The target was the RNA polymerase sigma-70 region 4 domain-containing protein from Varibaculum.

Target sequence: MNIEAQAIRDGKWWIAFFEIDGRQHGTQAKSLKRLEYMVKDAAALLTEKSPDSFNVTIRLKDSRLAGLVAGYSAASAAEAAASKELASASREAVSVMRGKNLSMEDIGTLLGITKGRVSQLAKA

Starting minibinder: MEPLPIEVEGASGVLIVKRDAAGRDVWIVLLRDDATGKEFFPFFFSEPPLESLEEAFEYFHDRIAPFVRAWKASR

Modelled complex:
Amino acid sequence: MNIEAQAIRDGKWWIAFFEIDGRQHGTQAKSLKRLEYMVKDAAALLTEKSPDSFNVTIRLKDSRLAGLVAGYSAASAAEAAASKELASASREAVSVMRGKNLSMEDIGTLLGITKGRVSQLAKA
Amino acid sequence: MEPLPIEVEGASGVLIVKRDAAGRDVWIVLLRDDATGKEFFPFFFSEPPLESLEEAFEYFHDRIAPFVRAWKASR
Repeated sequence: MNIEAQAIRDGKWWIAFFEIDGRQHGTQAKSLKRLEYMVKDAAALLTEKSPDSFNVTIRLKDSRLAGLVAGYSAASAAEAAASKELASASREAVSVMRGKNLSMEDIGTLLGITKGRVSQLAKA
Repeated sequence: MEPLPIEVEGASGVLIVKRDAAGRDVWIVLLRDDATGKEFFPFFFSEPPLESLEEAFEYFHDRIAPFVRAWKASR
């Protein structure tokens, strides 16, 4: 069961608001990690289900902070996608070049990687 | 401990304690905004046992008031 909790900073506290069955509830904690935990515990008491049955997403109400988090997440995802594409292209290139009887050393020269790295990619 | 009547920042209701499976006190506040009639309740944890209603009220007062203020500002 997924719960979206809106988080607001108030002094030393993080305050969360969330809805269960159309009713608004809330809790608070000194850290975002504990806030997530508190939301799960509150939901468990309200529904008589295990806290582990809930997934809590914390959304920051401060739009500038939310924007910074979203921007970092997008950049991180783009980097991960590029890394995955490079890994796939490298394996394909080594496979084809090996099939054309190129040496590990020459493959490394063409791809700009070490002979050892070519050997790792060839093993799958 | 018995339910404690409370009034905080223009909301009124009760403070209740329950003990969870791990032996922690879970303090539940059931509040109604006096102006709008809307109901809500926060949950709190207390690691040290609290021995009286006065101790419980003092311990949770600083935790409840900011929550009520933020809740009223968000509606």

All structures and outcomes here were computed predictions, and none was measured experimentally.

The first variant combined F67I and S74E in the binder's helix, and it ranked far higher than the start, which had no reliable placement on the target. I67 rested against target I15 and T27, while E74 lay against target I8, F17 and K61 and formed a salt bridge with the lysine. A better hydrophobic fit, the charge pair or both may have helped. This variant became the parent, the best design so far and the basis for further replacements.

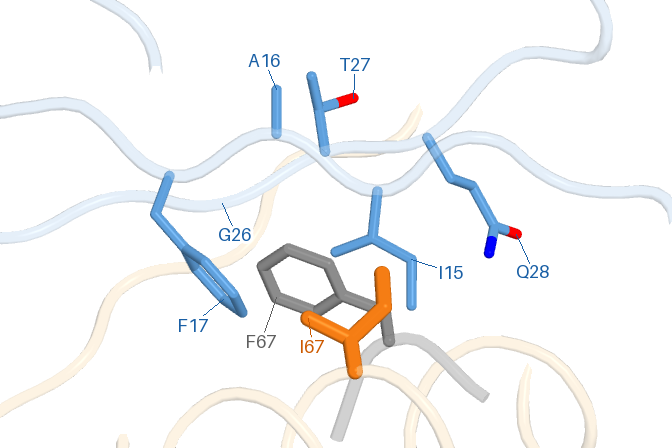
F67I beside target I15, A16, F17, G26, T27 and Q28, with the old side chain gray, the new one orange and target residues blue. Dashes in these pictures mark polar contacts in a single prediction; some don't hold up in repeat predictions, and the text doesn't count them.

F43T and W71R together were predicted to be severely damaging. In the parent, F43 reached from the third strand to target H25, A42, L45 and L46, and W71 on the helix covered target F17 and hydrogen-bonded to Q24. Without these aromatics the model found no convincing complex, plausibly because too much nonpolar contact was gone. The parent was kept.

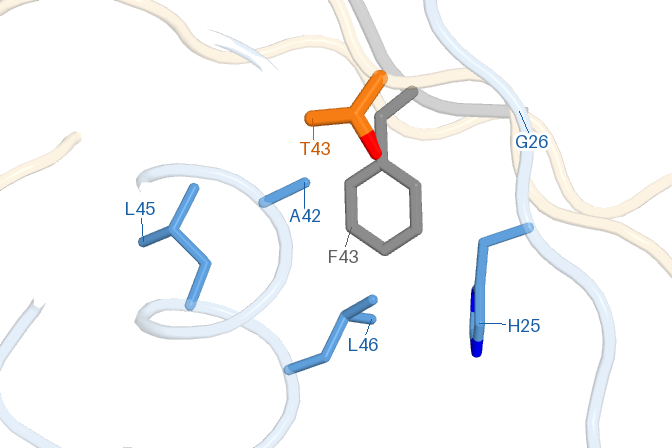
F43T with target H25, G26, A42, L45 and L46.

F41Y was predicted to be tolerated, with no real change in rank. Either ring lay against target R23 and H25, and the binder's backbone kept its hydrogen bonds to target Q24 and H25. The added hydroxyl found no partner, and F41 stayed.

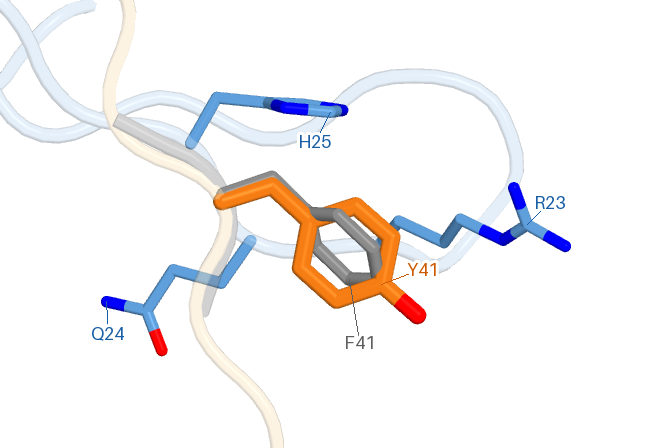
F41Y beside target R23, Q24 and H25.

With R63H in the helix, the binder was far less likely to bind, by the model. R63 had lain along target W13 and Q28, whereas the histidine variant could not be placed with confidence. A short, rigid ring may be unable to follow that surface as a flexible arginine can. The replacement was dropped.

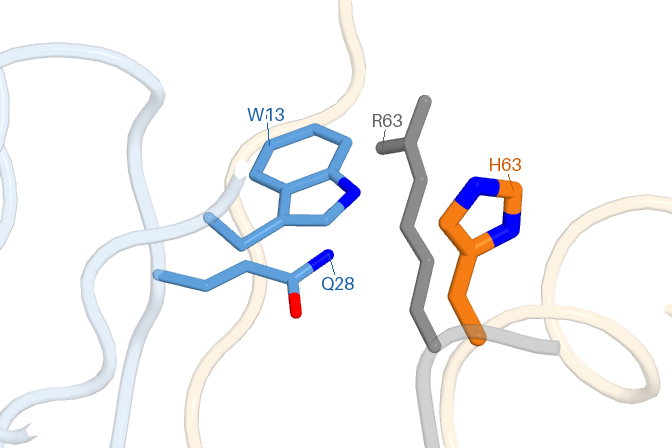
R63H with target W13 and Q28.

F40W, in the third strand, ranked lower and was set aside. F40 had fitted against target F17, Q24, H25 and G26, but W40 held no consistent contact, and the binder shifted. Binder F41 lost its backbone pairing with target Q24, and binder R24 traded a salt bridge with target D41 for a hydrogen bond to target Y37. The indole was probably too large for the site.

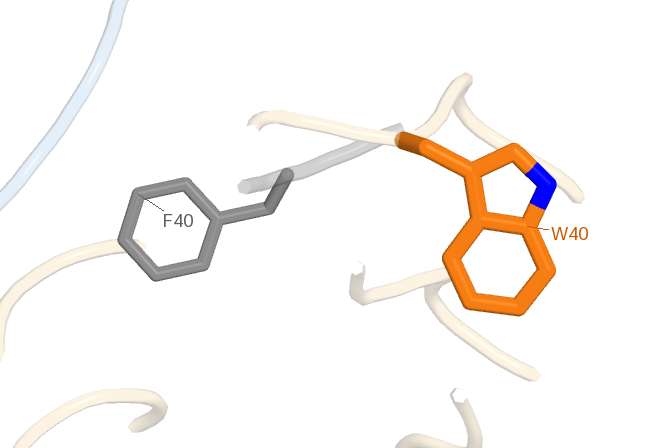
F40W, with the old binder overlaid on the new pose and no target residue near enough to draw.

The predicted effect of V26D with F43R was strongly negative. Binder V26 and F43 had both touched target L45, with F43 also reaching A42 and L46, and the variant had no dependable binding position. Burying charges against this nonpolar side of the target helix would likely be costly, although the two effects could not be separated. Neither replacement was kept.

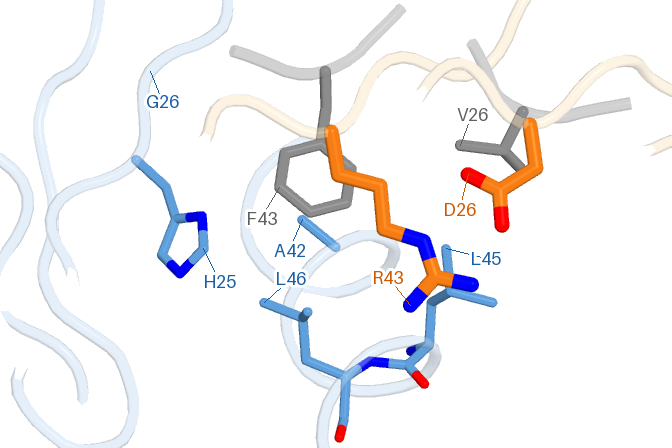
F43R and V26D overlaid on the earlier pose, with target H25, G26, A42, L45 and L46.

D20N and F41S together were predicted to improve binding. Binder D20 had only grazed target L45, while N20 touched target D41 and hydrogen-bonded to it; a neutral amide should suit that acidic neighbour better than another carboxylate. Binder S41 gave up the ring contacts with target R23 and H25 but kept the backbone hydrogen bonds. Although binder R24 lost its salt bridge to target D41, the variant became the parent.

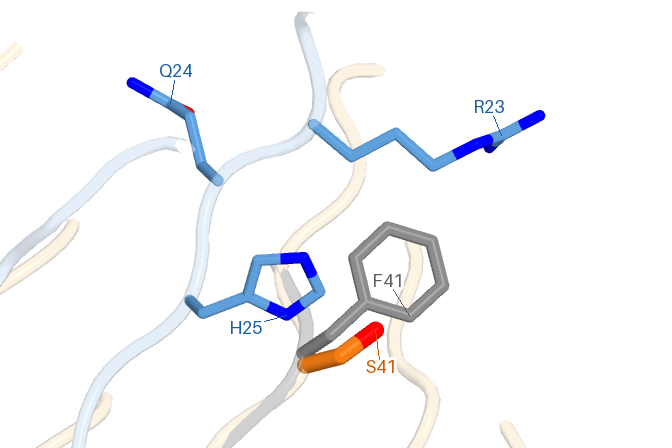
F41S beside target R23, Q24 and H25.

The variant carrying F40Y and F45Y ranked far lower and was discarded. Y40 kept the same neighbours as F40, and Y45, in a binder loop, stayed on target M38 and D41 while adding a hydrogen bond to the latter. Binder I67 lost touch with target G26, but the contacts did not explain so large a fall.

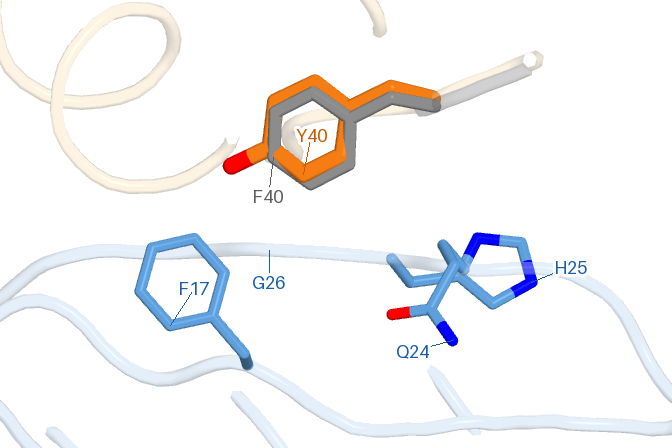
F40Y among target F17, Q24, H25 and G26.

R19A with E74R left the rank about level. Binder position 19 only brushed target L45 with either side chain. R74 lost the salt bridge to target K61 but stayed on F17 and hydrogen-bonded to Q6, and binder I67 also reached target F17. The new contacts may have offset the lost charge pair. The parent was unchanged.

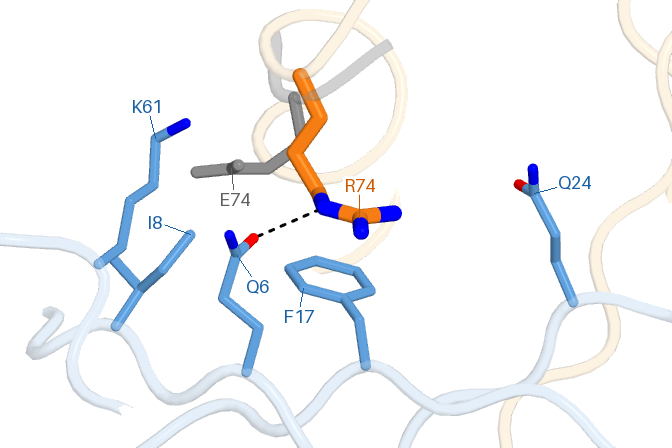
E74R with target Q6, I8, F17, Q24 and K61.

W71V was predicted to impair binding greatly. Valine still touched target F17 but could not supply the hydrogen bond to Q24. The binder slid, so that its F40 left target F17, Q24 and H25 while its F43 moved onto F17 and G26. This suggested that the large indole helped hold the neighbouring strand in register, and W71 was retained.

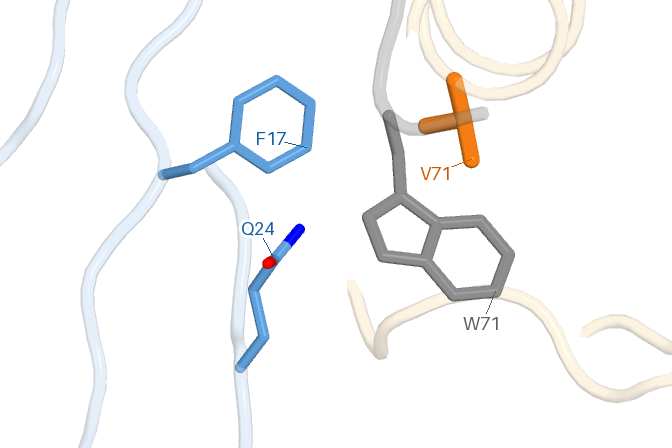
W71V beside target F17 and Q24.

Pairing R24Y with E74F had a neutral predicted effect. Binder R24 had sat near the like charge of target R34, and Y24 made no lasting contact. F74 lay against target Q6, F17 and K61 without a salt bridge, while binder R63 gained one with target D10. Position 74 again appeared permissive, and neither replacement was carried forward.

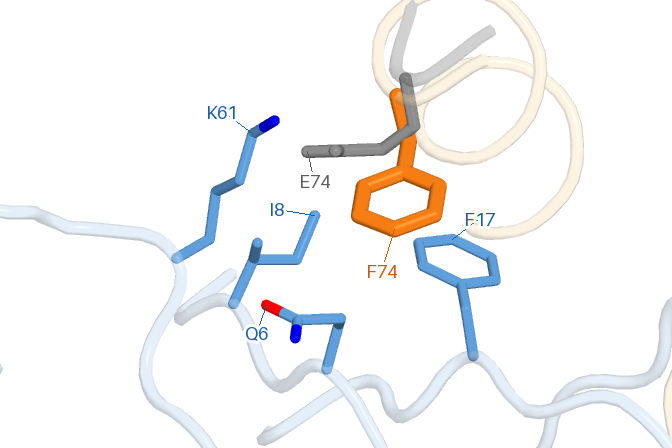
E74F with target Q6, I8, F17 and K61.

I67M and A70Q, both in the helix, ranked about the same as the parent. M67 kept the contacts with target I15, G26 and T27 and added F17 and Q28. Q70 touched target I8 as well as F17, which alanine already reached. The wider contact brought no predicted advantage, so the parent stood.

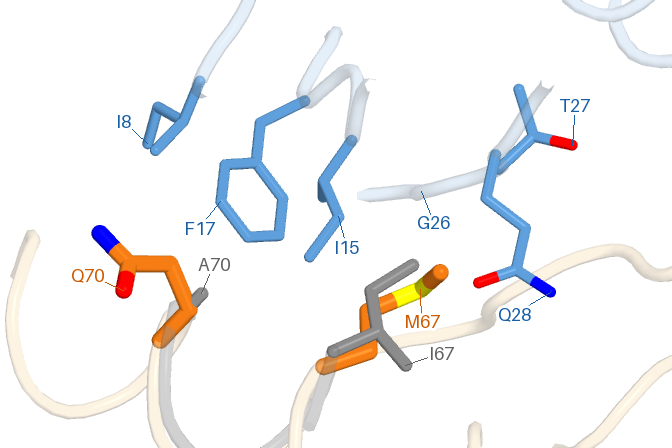
I67M and A70Q with target I8, I15, F17, G26, T27 and Q28.

R63I was predicted to be highly damaging. Isoleucine still met target Q28 but no longer reached W13. A shorter side chain, branched close to the backbone, may have left that tryptophan uncovered. The binder kept R63.

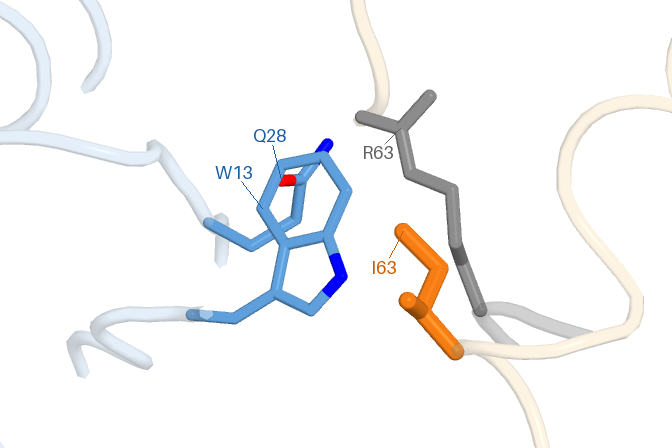
R63I beside target W13 and Q28.

R63L combined with A70W was predicted to be tolerated, ranking level with the parent. Unlike isoleucine, L63 touched both target W13 and Q28, and its backbone hydrogen-bonded to Q28. W70 spread across target I8, I15 and F17. Reaching W13 may therefore matter more than a positive charge at binder position 63, though W70 could have masked a loss. The pair was not adopted.

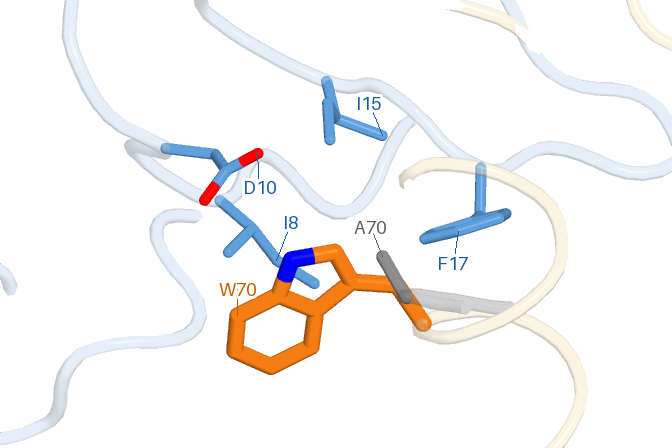
A70W with target I8, D10, I15 and F17.

F45K made the binder more likely to bind, by the model. Lysine preserved the loop's contact with target M38 and D41, and added a salt bridge to D41 and a hydrogen bond to Y37. Its hydrocarbon stem apparently stood in for the ring while its charged tip suited the acid. Elsewhere, binder S41 gained backbone pairing with target G26 and binder R63 a salt bridge to target D10, while binder E47 lost one to target R34. This variant became the parent.

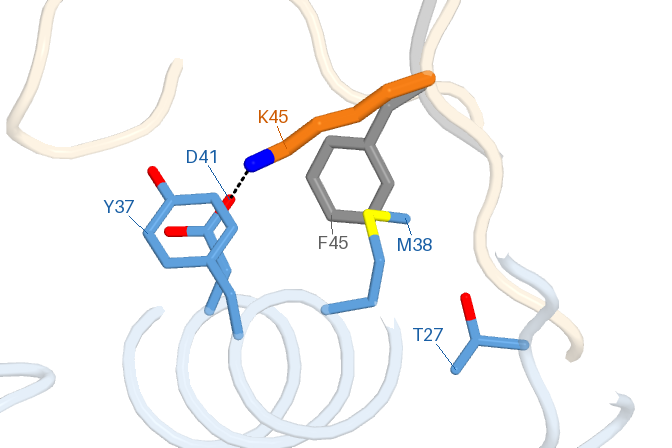
F45K with target T27, Y37, M38 and D41.

The reversion S41F ranked lower. The ring regained target R23 and H25, but the backbone pairing of this position with target G26 disappeared, as did the hydrogen bonds from binder K45 to target Y37 and binder W71 to target Q24. The small serine may have let the strand seat better in this parent, and it was kept.

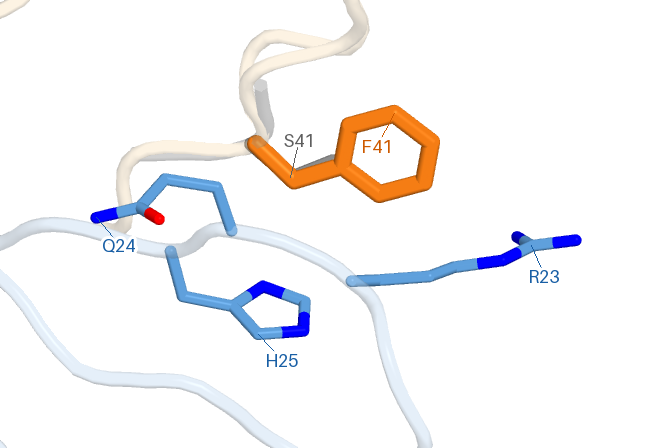
S41F beside target R23, Q24 and H25.

For F40N with K45V, the predicted effect was strongly negative. The pair removed both the ring that lay on target F17 and the amine that engaged target Y37 and D41, and no trustworthy complex emerged. Either loss could have been responsible, and both replacements were rejected.

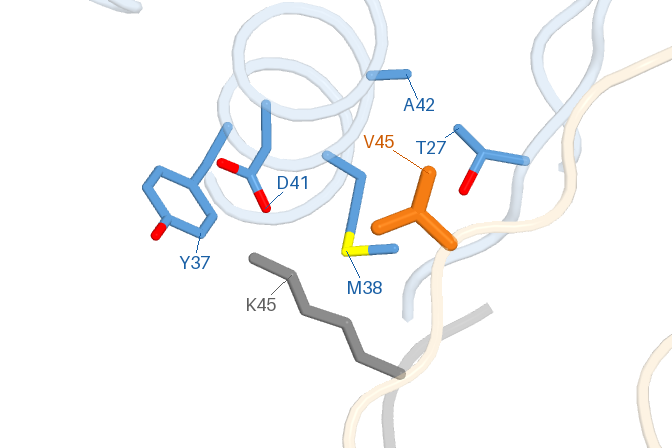
K45V overlaid on the earlier pose, with target T27, Y37, M38, D41 and A42.

The best design overall carried D20N, F41S, F45K, F67I and S74E. It ranked far higher than the start and had a confidently predicted interface.

Final sequence: MEPLPIEVEGASGVLIVKRNAAGRDVWIVLLRDDATGKEFSPFFKSEPPLESLEEAFEYFHDRIAPIVRAWKAER

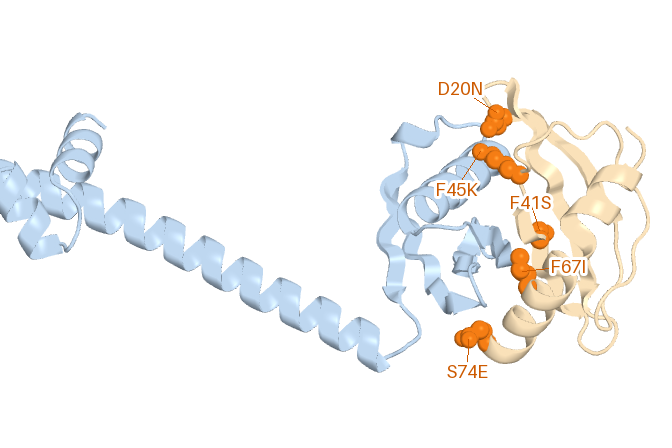
The whole final complex, with the target pale blue, the binder pale orange and side chains that differ from the start as orange spheres.

The predictions favored a binder strand that paired its backbone with target Q24 to G26 and carried two phenylalanines, F40 against target F17 and F43 against target A42, L45 and L46. Between them, a small serine was preferred at position 41. Target D41 was best met by lysine at binder position 45, alongside N20, whose own contribution was never isolated.

On the binder's helix, the predictions favored W71 against target F17 and Q24, isoleucine or methionine at 67 against target I15, and a side chain at 63 able to reach target W13. Positions 70 and 74 accepted varied chemistry. The changes to avoid, by the model, were tryptophan at 40, valine at 71, and histidine or isoleucine at 63. On the evidence of paired replacements only, the predictions also disfavored tyrosine or asparagine at 40, and polar or charged side chains at 26 and 43, facing the nonpolar patch around target L45.